# Fitting a minibinder to a VOC domain-containing protein

One arginine stands out at this site, a positive charge on a helix crowded with acidic side chains. It belongs to our target, a VOC domain-containing protein.

Here is the target: MQFRVARHTNQINEIRDFYIKVLNFEILGEFKNHNGYDGIFIGKTDLSWHLEFTTTHENINHHFDEDDCLVFYPTTQQEYDEIIERLELHQIKPIKSKNPYWNENGISFLDPDGFVVIVSPLRIK

And here is our starting minibinder, 91 residues long: MAEAFRELGAARTAAERDAVFERHLRALRARLKGLMAILRKLPEGSGGAREVERQIEETRGDIRELEDLLHENRYQALQAHIEATGKYPFQ

In silico complex, binder last:
Amino acid sequence: MQFRVARHTNQINEIRDFYIKVLNFEILGEFKNHNGYDGIFIGKTDLSWHLEFTTTHENINHHFDEDDCLVFYPTTQQEYDEIIERLELHQIKPIKSKNPYWNENGISFLDPDGFVVIVSPLRIK
Amino acid sequence: MAEAFRELGAARTAAERDAVFERHLRALRARLKGLMAILRKLPEGSGGAREVERQIEETRGDIRELEDLLHENRYQALQAHIEATGKYPFQ
């Protein structure tokens, strides 16, 4: 089964830069004016899942719950450490998670839209 | 940066360009980390701190430029692959 997470954004360029430059994902494709939507697909070619971000060129107020999150599991210590380094170098400050499980088992931070992203070392081989 | 562009000019494949970008980005990130550590040990507002801050901003600019080029190179390589094979990776 393939999987896609899709979300609207008002700031598609900042979102793209965050997921590509900090999390080291890649642009898999883009589209313009598909029924009034512009969008990008972000992931890696060898994954069975990807992210989709769309914009309609309207400014929409997005409200996220603190328990809404994306969790990414690097499979090597090097990959995990490089993400943590890029967070610091891009001046992205870690936050405390509302769920204390993630304070013990990962690093939580916000994407440019204020959506919680977590990187967890629990699947490093 | 002049060395990175010279090596890019010699690279013949997207994979070779990717390796050049990644190598120079690792070096720039190490430099930025070192500059940030030096800055933490200097008196705030001192002449030494201001010079280190200038070098930090220069290094951040170089990193941004190479990051943009790296991801452009990867996207172009993906588009070339799609054109050659007729297959999209997510449809």

That arginine is the target's Arg86, with Asp81, Glu82, Glu85 and Glu88 around it. Farther along the site, strands present Ile27, Leu28 and Phe41. Every edit is made in the binder, starting from the best design so far, which we call the incumbent. All the structures and outcomes come from computation, and none from experiment.

## Trial 1

We begin on binder helix 2 with leucine 32 to valine. The leucine rests against the target's Leu89. With this edit, the binder is predicted to bind far more loosely. No reliable pose emerges, so we can only suspect that the shorter branch falls short in this setting.

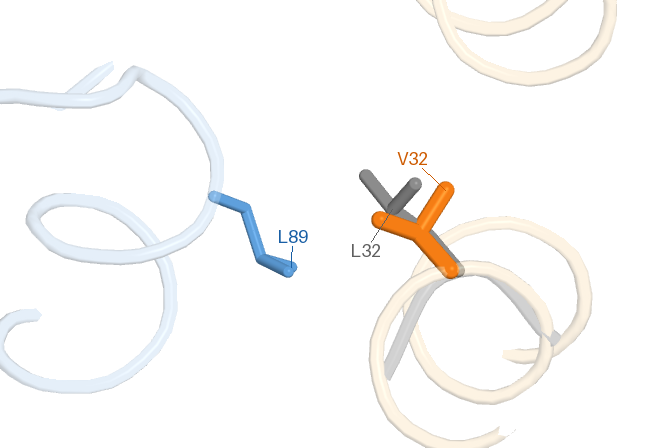
Leucine 32 to valine, overlaid on the earlier pose, with the old side chain gray, the new one orange and target Leu89 blue. Dashes in these pictures mark polar contacts in a single prediction; the text counts only contacts that most of the models share.

## Trial 2

Now take lysine in place of a residue with no steady target contact: leucine 70 to lysine, on helix 3. The binder ends up with far worse predicted binding. It cannot be placed with confidence, and the old contacts offer no explanation.

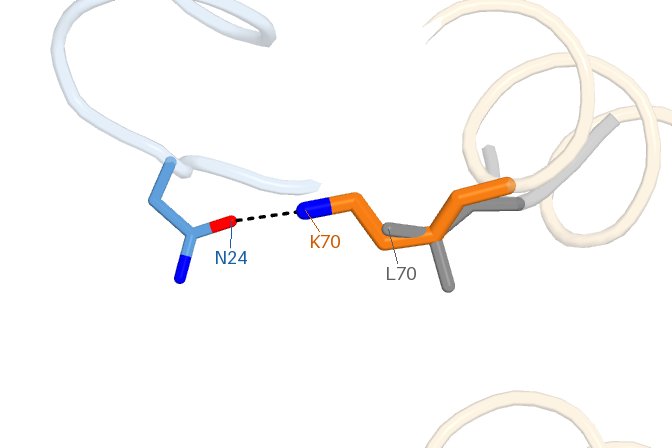
Leucine 70 to lysine, beside target Asn24.

## Trial 3

On helix 2, we change methionine 36 to lysine. The methionine just grazes the target's Glu88 and Leu89. This variant's computed affinity comes out behind the incumbent's. Its pose is uncertain; apparently a positive charge near Glu88 is not enough by itself to anchor the helix.

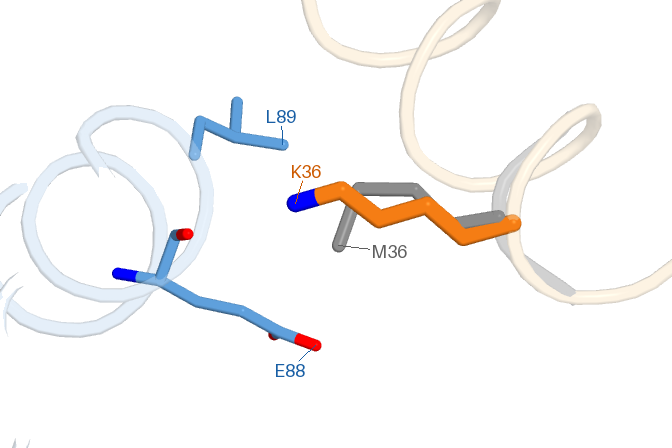
Methionine 36 to lysine, overlaid on the earlier pose, with target Glu88 and Leu89.

## Trial 4

Here we combine lysine 33 to leucine, arginine 60 to lysine, arginine 74 to leucine and phenylalanine 90 to tyrosine. Lys33 brushes target Glu85 and Leu89, while Arg60 hydrogen-bonds to the Leu89 backbone and Arg74 to Asn24. Phe90, in the binder's tail loop, lies on target Leu28, Gly29 and Phe41.

This binder is expected to hold far more loosely, and it has no dependable pose. Disturbing both arginines' hydrogen bonds may matter, but we cannot divide the blame.

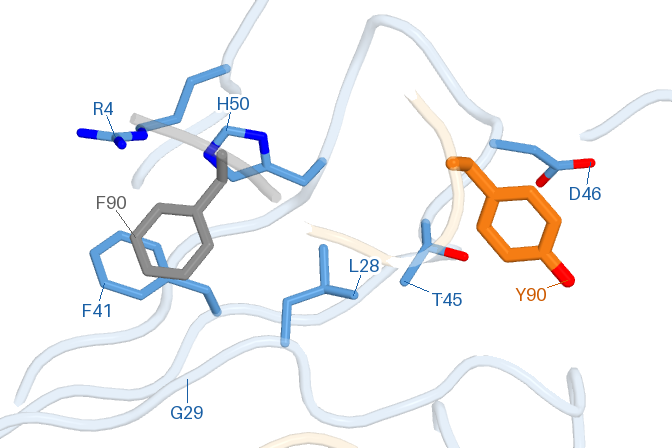
Phenylalanine 90 to tyrosine, overlaid on the earlier pose, near target Leu28, Gly29 and Phe41.

## Trial 5

Next is leucine 78 to glycine, where helix 3 leans on target Leu28. Modelled binding ends up far worse, with no clear placement. Glycine removes a hydrophobic contact and tends to loosen helices, and either could contribute.

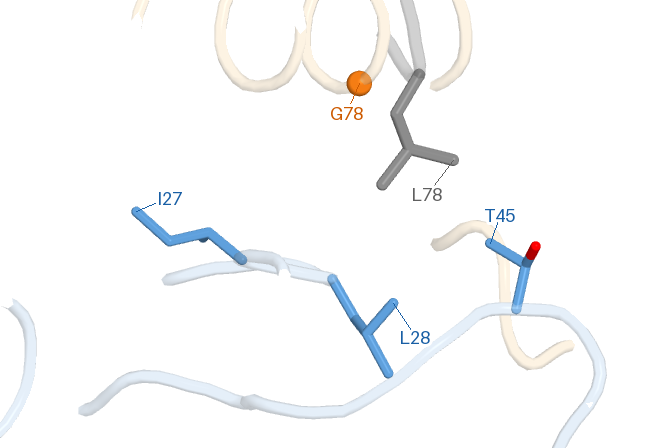
Leucine 78 to glycine, with target Ile27, Leu28 and Thr45.

## Trial 6

Consider arginine 60 to asparagine. From helix 3, the arginine hydrogen-bonds to the backbone of target Leu89 and lies against Gln91. Predicted affinity comes out far behind, so the starting design remains the incumbent. We have no trustworthy pose, but asparagine is plausibly too short to keep those contacts.

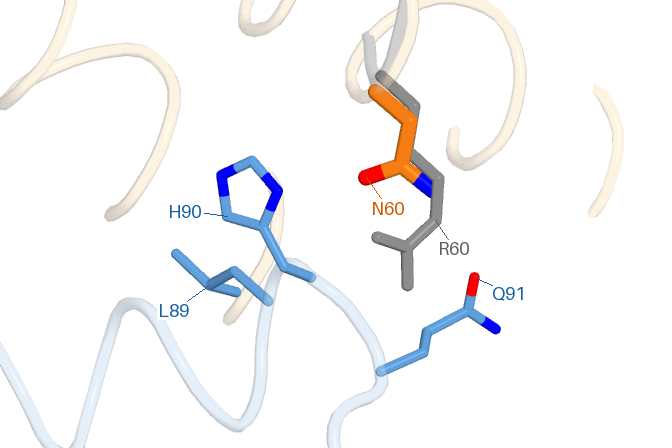
Arginine 60 to asparagine, overlaid on the earlier pose, with target Leu89, His90 and Gln91.

## Trial 7

Now arginine 29 to phenylalanine joins leucine 32 to valine, methionine 36 to lysine and leucine 70 to lysine. Arg29, on helix 2, touches target Leu89 and presses on Arg86, positive against positive. Leu32 and Met36 sit by that same Leu89, and Leu70 has no steady partner.

This binder is predicted to bind far more tightly, and all four edits enter the incumbent. The pose shifts. Phe29 lies across target Glu82, Glu85 and Arg86, and Val32 meets Glu85. Lys36 forms salt bridges with Glu85 and Glu88, while Lys70 hydrogen-bonds to Asn24, though close to Arg86. The binder's unedited Lys33 and Arg60 now pair with Asp81 and Glu85.

Notice that three of these edits lose when tried alone. Perhaps replacing a repelling charge with a flat ring lets the helix settle where they become useful. Phe29 is never added alone, however, so the credit belongs to the combination.

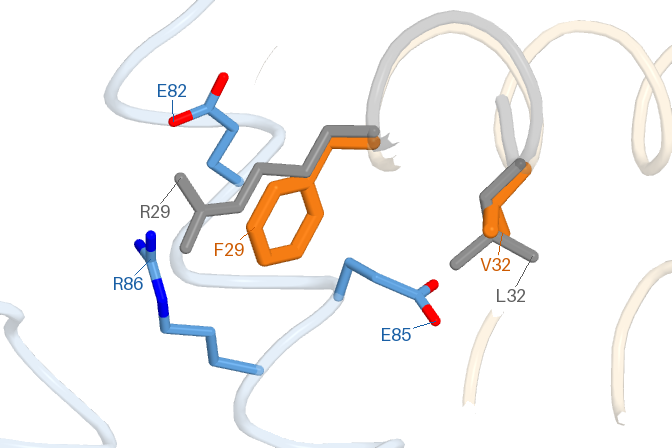
Arginine 29 to phenylalanine and leucine 32 to valine, with the old binder overlaid on the new pose, by target Glu82, Glu85 and Arg86.

## Trial 8

In the tail loop, we try tyrosine 88 to asparagine. The ring rests on target Glu30 and Phe31. The binder ends up with about the same predicted binding, and the incumbent stays. Asparagine keeps both contacts and hydrogen-bonds to the Glu30 backbone, which may make up for its smaller surface.

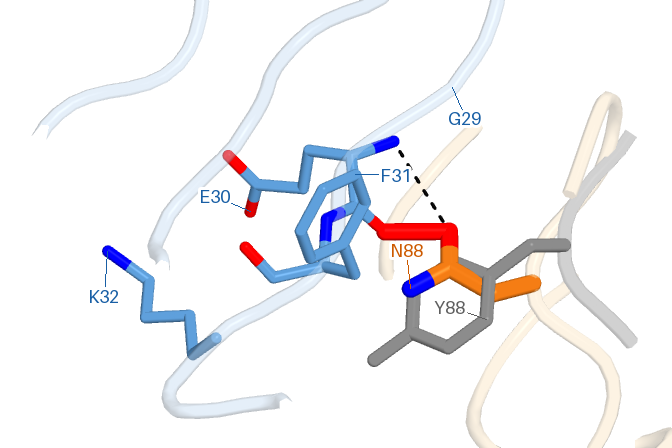
Tyrosine 88 to asparagine, with target Gly29, Glu30, Phe31 and Lys32.

## Trial 9

Glutamate 65 to isoleucine alters a helix 3 position with no lasting target contact. Computed affinity comes out ahead, and we carry the edit forward. Isoleucine finds no partner either, though the binder's Arg74 trades a salt bridge with target Glu26 for a hydrogen bond to Asn24. The contacts do not explain the gain; shedding negative charge may help against an acidic site.

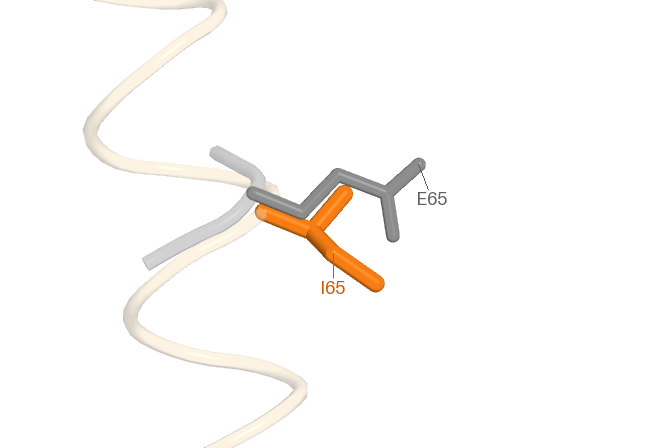
Glutamate 65 to isoleucine, with no target residue near enough to draw.

## Trial 10

We take glutamate 22 to aspartate on helix 2, with histidine 71 to methionine, leucine 78 to isoleucine and glutamine 79 to arginine on helix 3. In that order, the old residues graze target Asn24, touch Ile20, touch Ile27 and hydrogen-bond to Glu30.

This binder is predicted to bind much like the incumbent, which stays. Met71 spreads over target Arg16 and Ile20, but Asp22 approaches the like-charged Glu26, Ile78 makes only glancing contact, and Arg79 has no steady partner. Gains and losses may cancel.

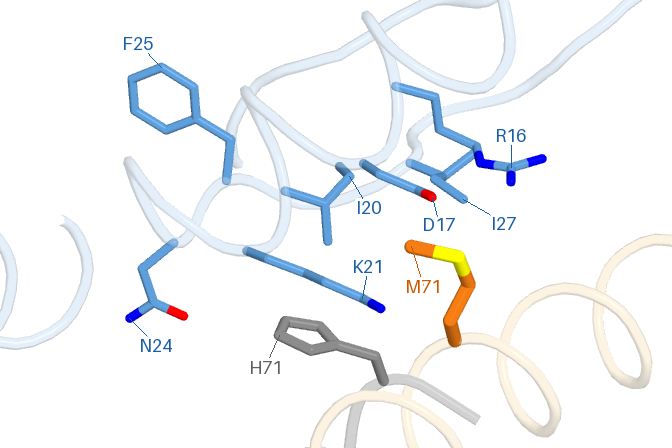
Histidine 71 to methionine, near target Arg16, Ile20 and Lys21.

## Trial 11

What about phenylalanine 90 to tyrosine on its own? This loop ring now sits on target Leu28, Phe41 and His50. Modelled binding ends up about as good as before, and we keep phenylalanine. Tyrosine touches the same residues, suggesting that the ring does the work and the hydroxyl adds little.

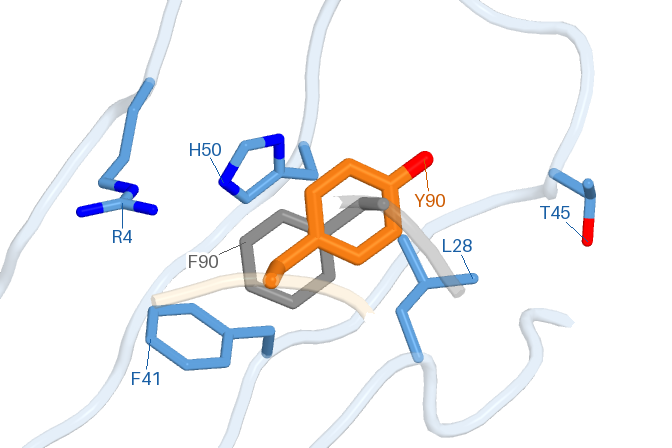
Phenylalanine 90 to tyrosine, with the old binder overlaid on the new pose, near target Leu28, Phe41 and His50.

## Trial 12

This trial brings arginine 64 to tyrosine, aspartate 68 to glutamate, arginine 74 to methionine and phenylalanine 90 to aspartate. Along helix 3, Arg64 touches target Leu89, Asp68 skims Lys21, and Arg74 engages Asn24 and Glu26. Phe90 covers the strand patch.

Predicted affinity comes out behind the incumbent's. Yet there are new salt bridges, from Glu68 to target Lys21 and from Asp90 to Arg4. Met74 lies on target Ile20, Glu26 and Ile27, and Tyr64 loses contact. Possibly the bridges cannot repay the lost ring and hydrogen bond, though no edit is isolated.

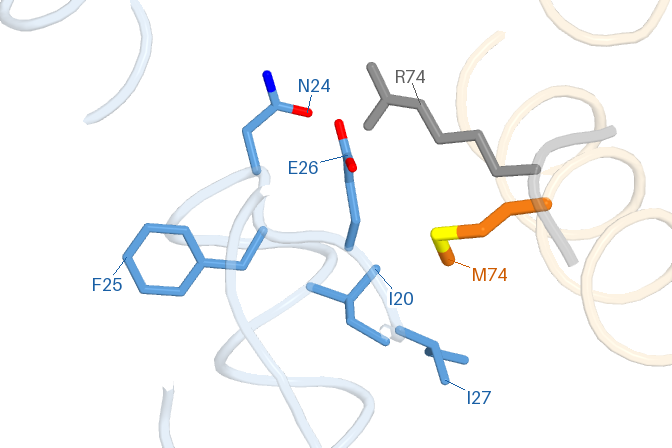
Arginine 74 to methionine, near target Ile20, Asn24, Glu26 and Ile27.

## Trial 13

Now come arginine 26 to leucine, phenylalanine 29 to leucine, lysine 36 to isoleucine and arginine 64 to alanine. All face the target's acidic helix: Arg26 at Gln78, Phe29 around Arg86, Lys36 at Glu85 and Glu88, and Arg64 at Leu89.

We expect this binder to hold far more loosely. Both leucines still touch the target, but Ile36 does not, and the salt bridges from binder positions 33 and 36 vanish, along with Arg60's to target Glu85. Hydrophobic contact seems a poor substitute for that charged network.

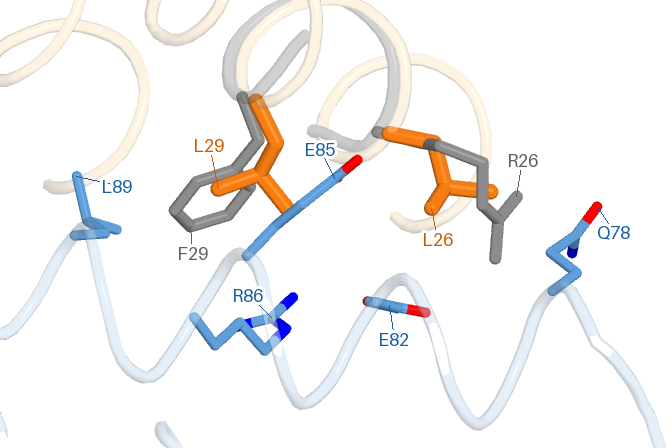
Phenylalanine 29 to leucine and arginine 26 to leucine, with the old binder overlaid on the new pose, near target Gln78, Glu82 and Arg86.

## Trial 14

Here phenylalanine 29 to leucine accompanies arginine 60 to tyrosine, lysine 70 to glycine and histidine 71 to asparagine. Phe29 covers target Glu82, Glu85 and Arg86; Arg60 bridges to Glu85 and Glu88; Lys70 bonds to Asn24; and His71 rests on Ile20.

Computed binding ends up far worse. Leu29 keeps the ring's partners, but Tyr60 offers a hydrogen bond to Glu85 in place of salt bridges, Gly70 loses contact, and Asn71 hardly reaches the target. Lost charge pairing and a glycine within helix 3 are both reasonable suspects.

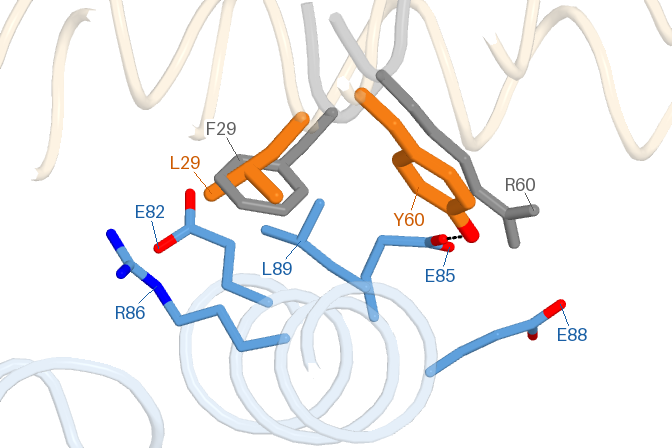
Phenylalanine 29 to leucine and arginine 60 to tyrosine, near target Glu82, Glu85, Arg86 and Glu88.

## Trial 15

We try arginine 60 to lysine alone. The arginine pairs with target Glu85 and Glu88 and leans on Leu89. Predicted affinity comes out even, so arginine stays. Lysine retains the Glu88 bridge and the Leu89 contact, suggesting that either long, positive side chain serves here.

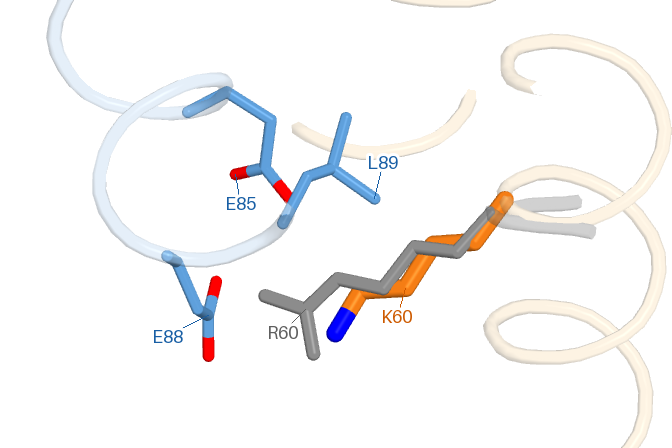
Arginine 60 to lysine, with target Glu85, Glu88 and Leu89.

## Trial 16

One helical turn along, we change arginine 64 to isoleucine. This arginine also touches target Leu89. The binder is predicted to bind more tightly and becomes the incumbent.

Ile64 has no steady target contact. Farther away, binder Leu78 gains target Leu28 and Tyr88 gains Phe41, while Gln79 loses its bond to Glu30. The effect is probably indirect. Tyrosine and alanine here appear only in losing combinations, so we cannot tell whether isoleucine is special.

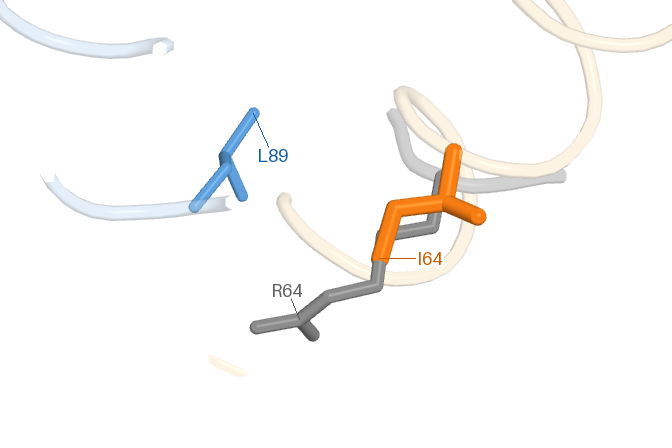
Arginine 64 to isoleucine, with target Leu89.

## Trial 17

Next we combine glutamate 58 to threonine, arginine 60 to histidine, lysine 70 to leucine and phenylalanine 90 to tyrosine. Glu58, on helix 3, has no regular partner. Arg60 holds target Glu85 and Glu88, Lys70 bonds to Asn24, and Phe90 covers Leu28, Phe41 and His50.

Modelled binding ends up worse. Thr58 stays out of contact, His60 hydrogen-bonds to Glu85 without salt bridges, Leu70 merely brushes Asn24, and Tyr90 keeps only Leu28. Since that tyrosine is about neutral alone in trial 11, the lost polar contacts look the likelier cause.

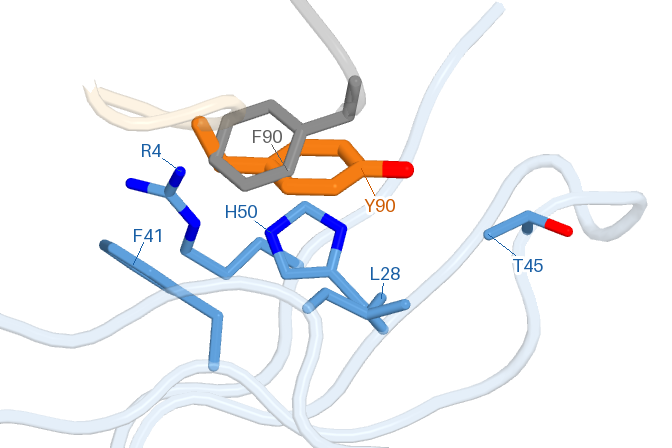
Phenylalanine 90 to tyrosine, with the old binder overlaid on the new pose, among target Arg4, Leu28, Phe41, Thr45 and His50.

## Trial 18

Consider phenylalanine 29 to tyrosine, glutamate 67 to arginine, leucine 78 to valine and proline 89 to serine. Phe29 lies against target Arg86, which Glu67 holds in a salt bridge from helix 3. Leu78 touches target Ile27 and Leu28, and the loop's Pro89 touches Leu28 and Thr45.

Computed affinity comes out far behind. Tyr29 adds a hydrogen bond to Arg86, Val78 keeps its neighbours, and Ser89 moves to target Phe41. Arg67 bonds to target His90 but sits beside the positive Lys21, and the bridge to Arg86 is gone, as are the binder's hydrogen bonds to Asn24. The charge reversal is a plausible cause, though it is not tested alone.

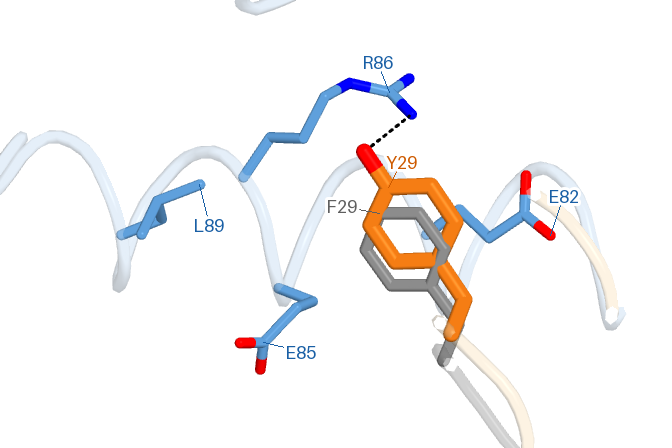
Phenylalanine 29 to tyrosine, with target Glu82, Glu85, Arg86 and Leu89.

## What the target wants

The best design is the incumbent from trial 16, predicted to bind far better than the start. It carries arginine 29 to phenylalanine, leucine 32 to valine, methionine 36 to lysine, arginine 64 to isoleucine, glutamate 65 to isoleucine and leucine 70 to lysine.

Here is its sequence: MAEAFRELGAARTAAERDAVFERHLRALFARVKGLKAILRKLPEGSGGAREVERQIEETRGDIIILEDLKHENRYQALQAHIEATGKYPFQ

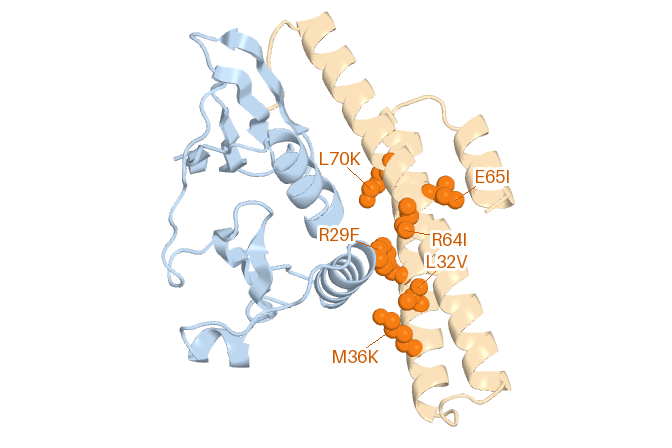
The whole complex, with the target pale blue, the binder pale orange and side chains that differ from the start as orange spheres.

Against the target's acidic helix, the predictions favor long, positive side chains at binder positions 33, 36 and 60, pairing with Asp81, Glu85 and Glu88. Target Arg86 calls for different company: a neutral ring at 29 and an acid at 67. Positions 29, 32, 36 and 70 are best treated as a set.

Across the rest of the site, they favor hydrogen-bond donors at 70 and 74 for target Asn24, a hydrophobic side chain at 78 for Ile27 and Leu28, and an aromatic ring at 90 for Leu28, Phe41 and His50. Isoleucine is favored at 64 and 65, even without direct contact.

The predictions argue against glycine in helix 3 and, mostly from combined edits, against stripping the positive charges that face the acids, putting positive charge at 29 or 67, or trading the ring at 90 for an acid.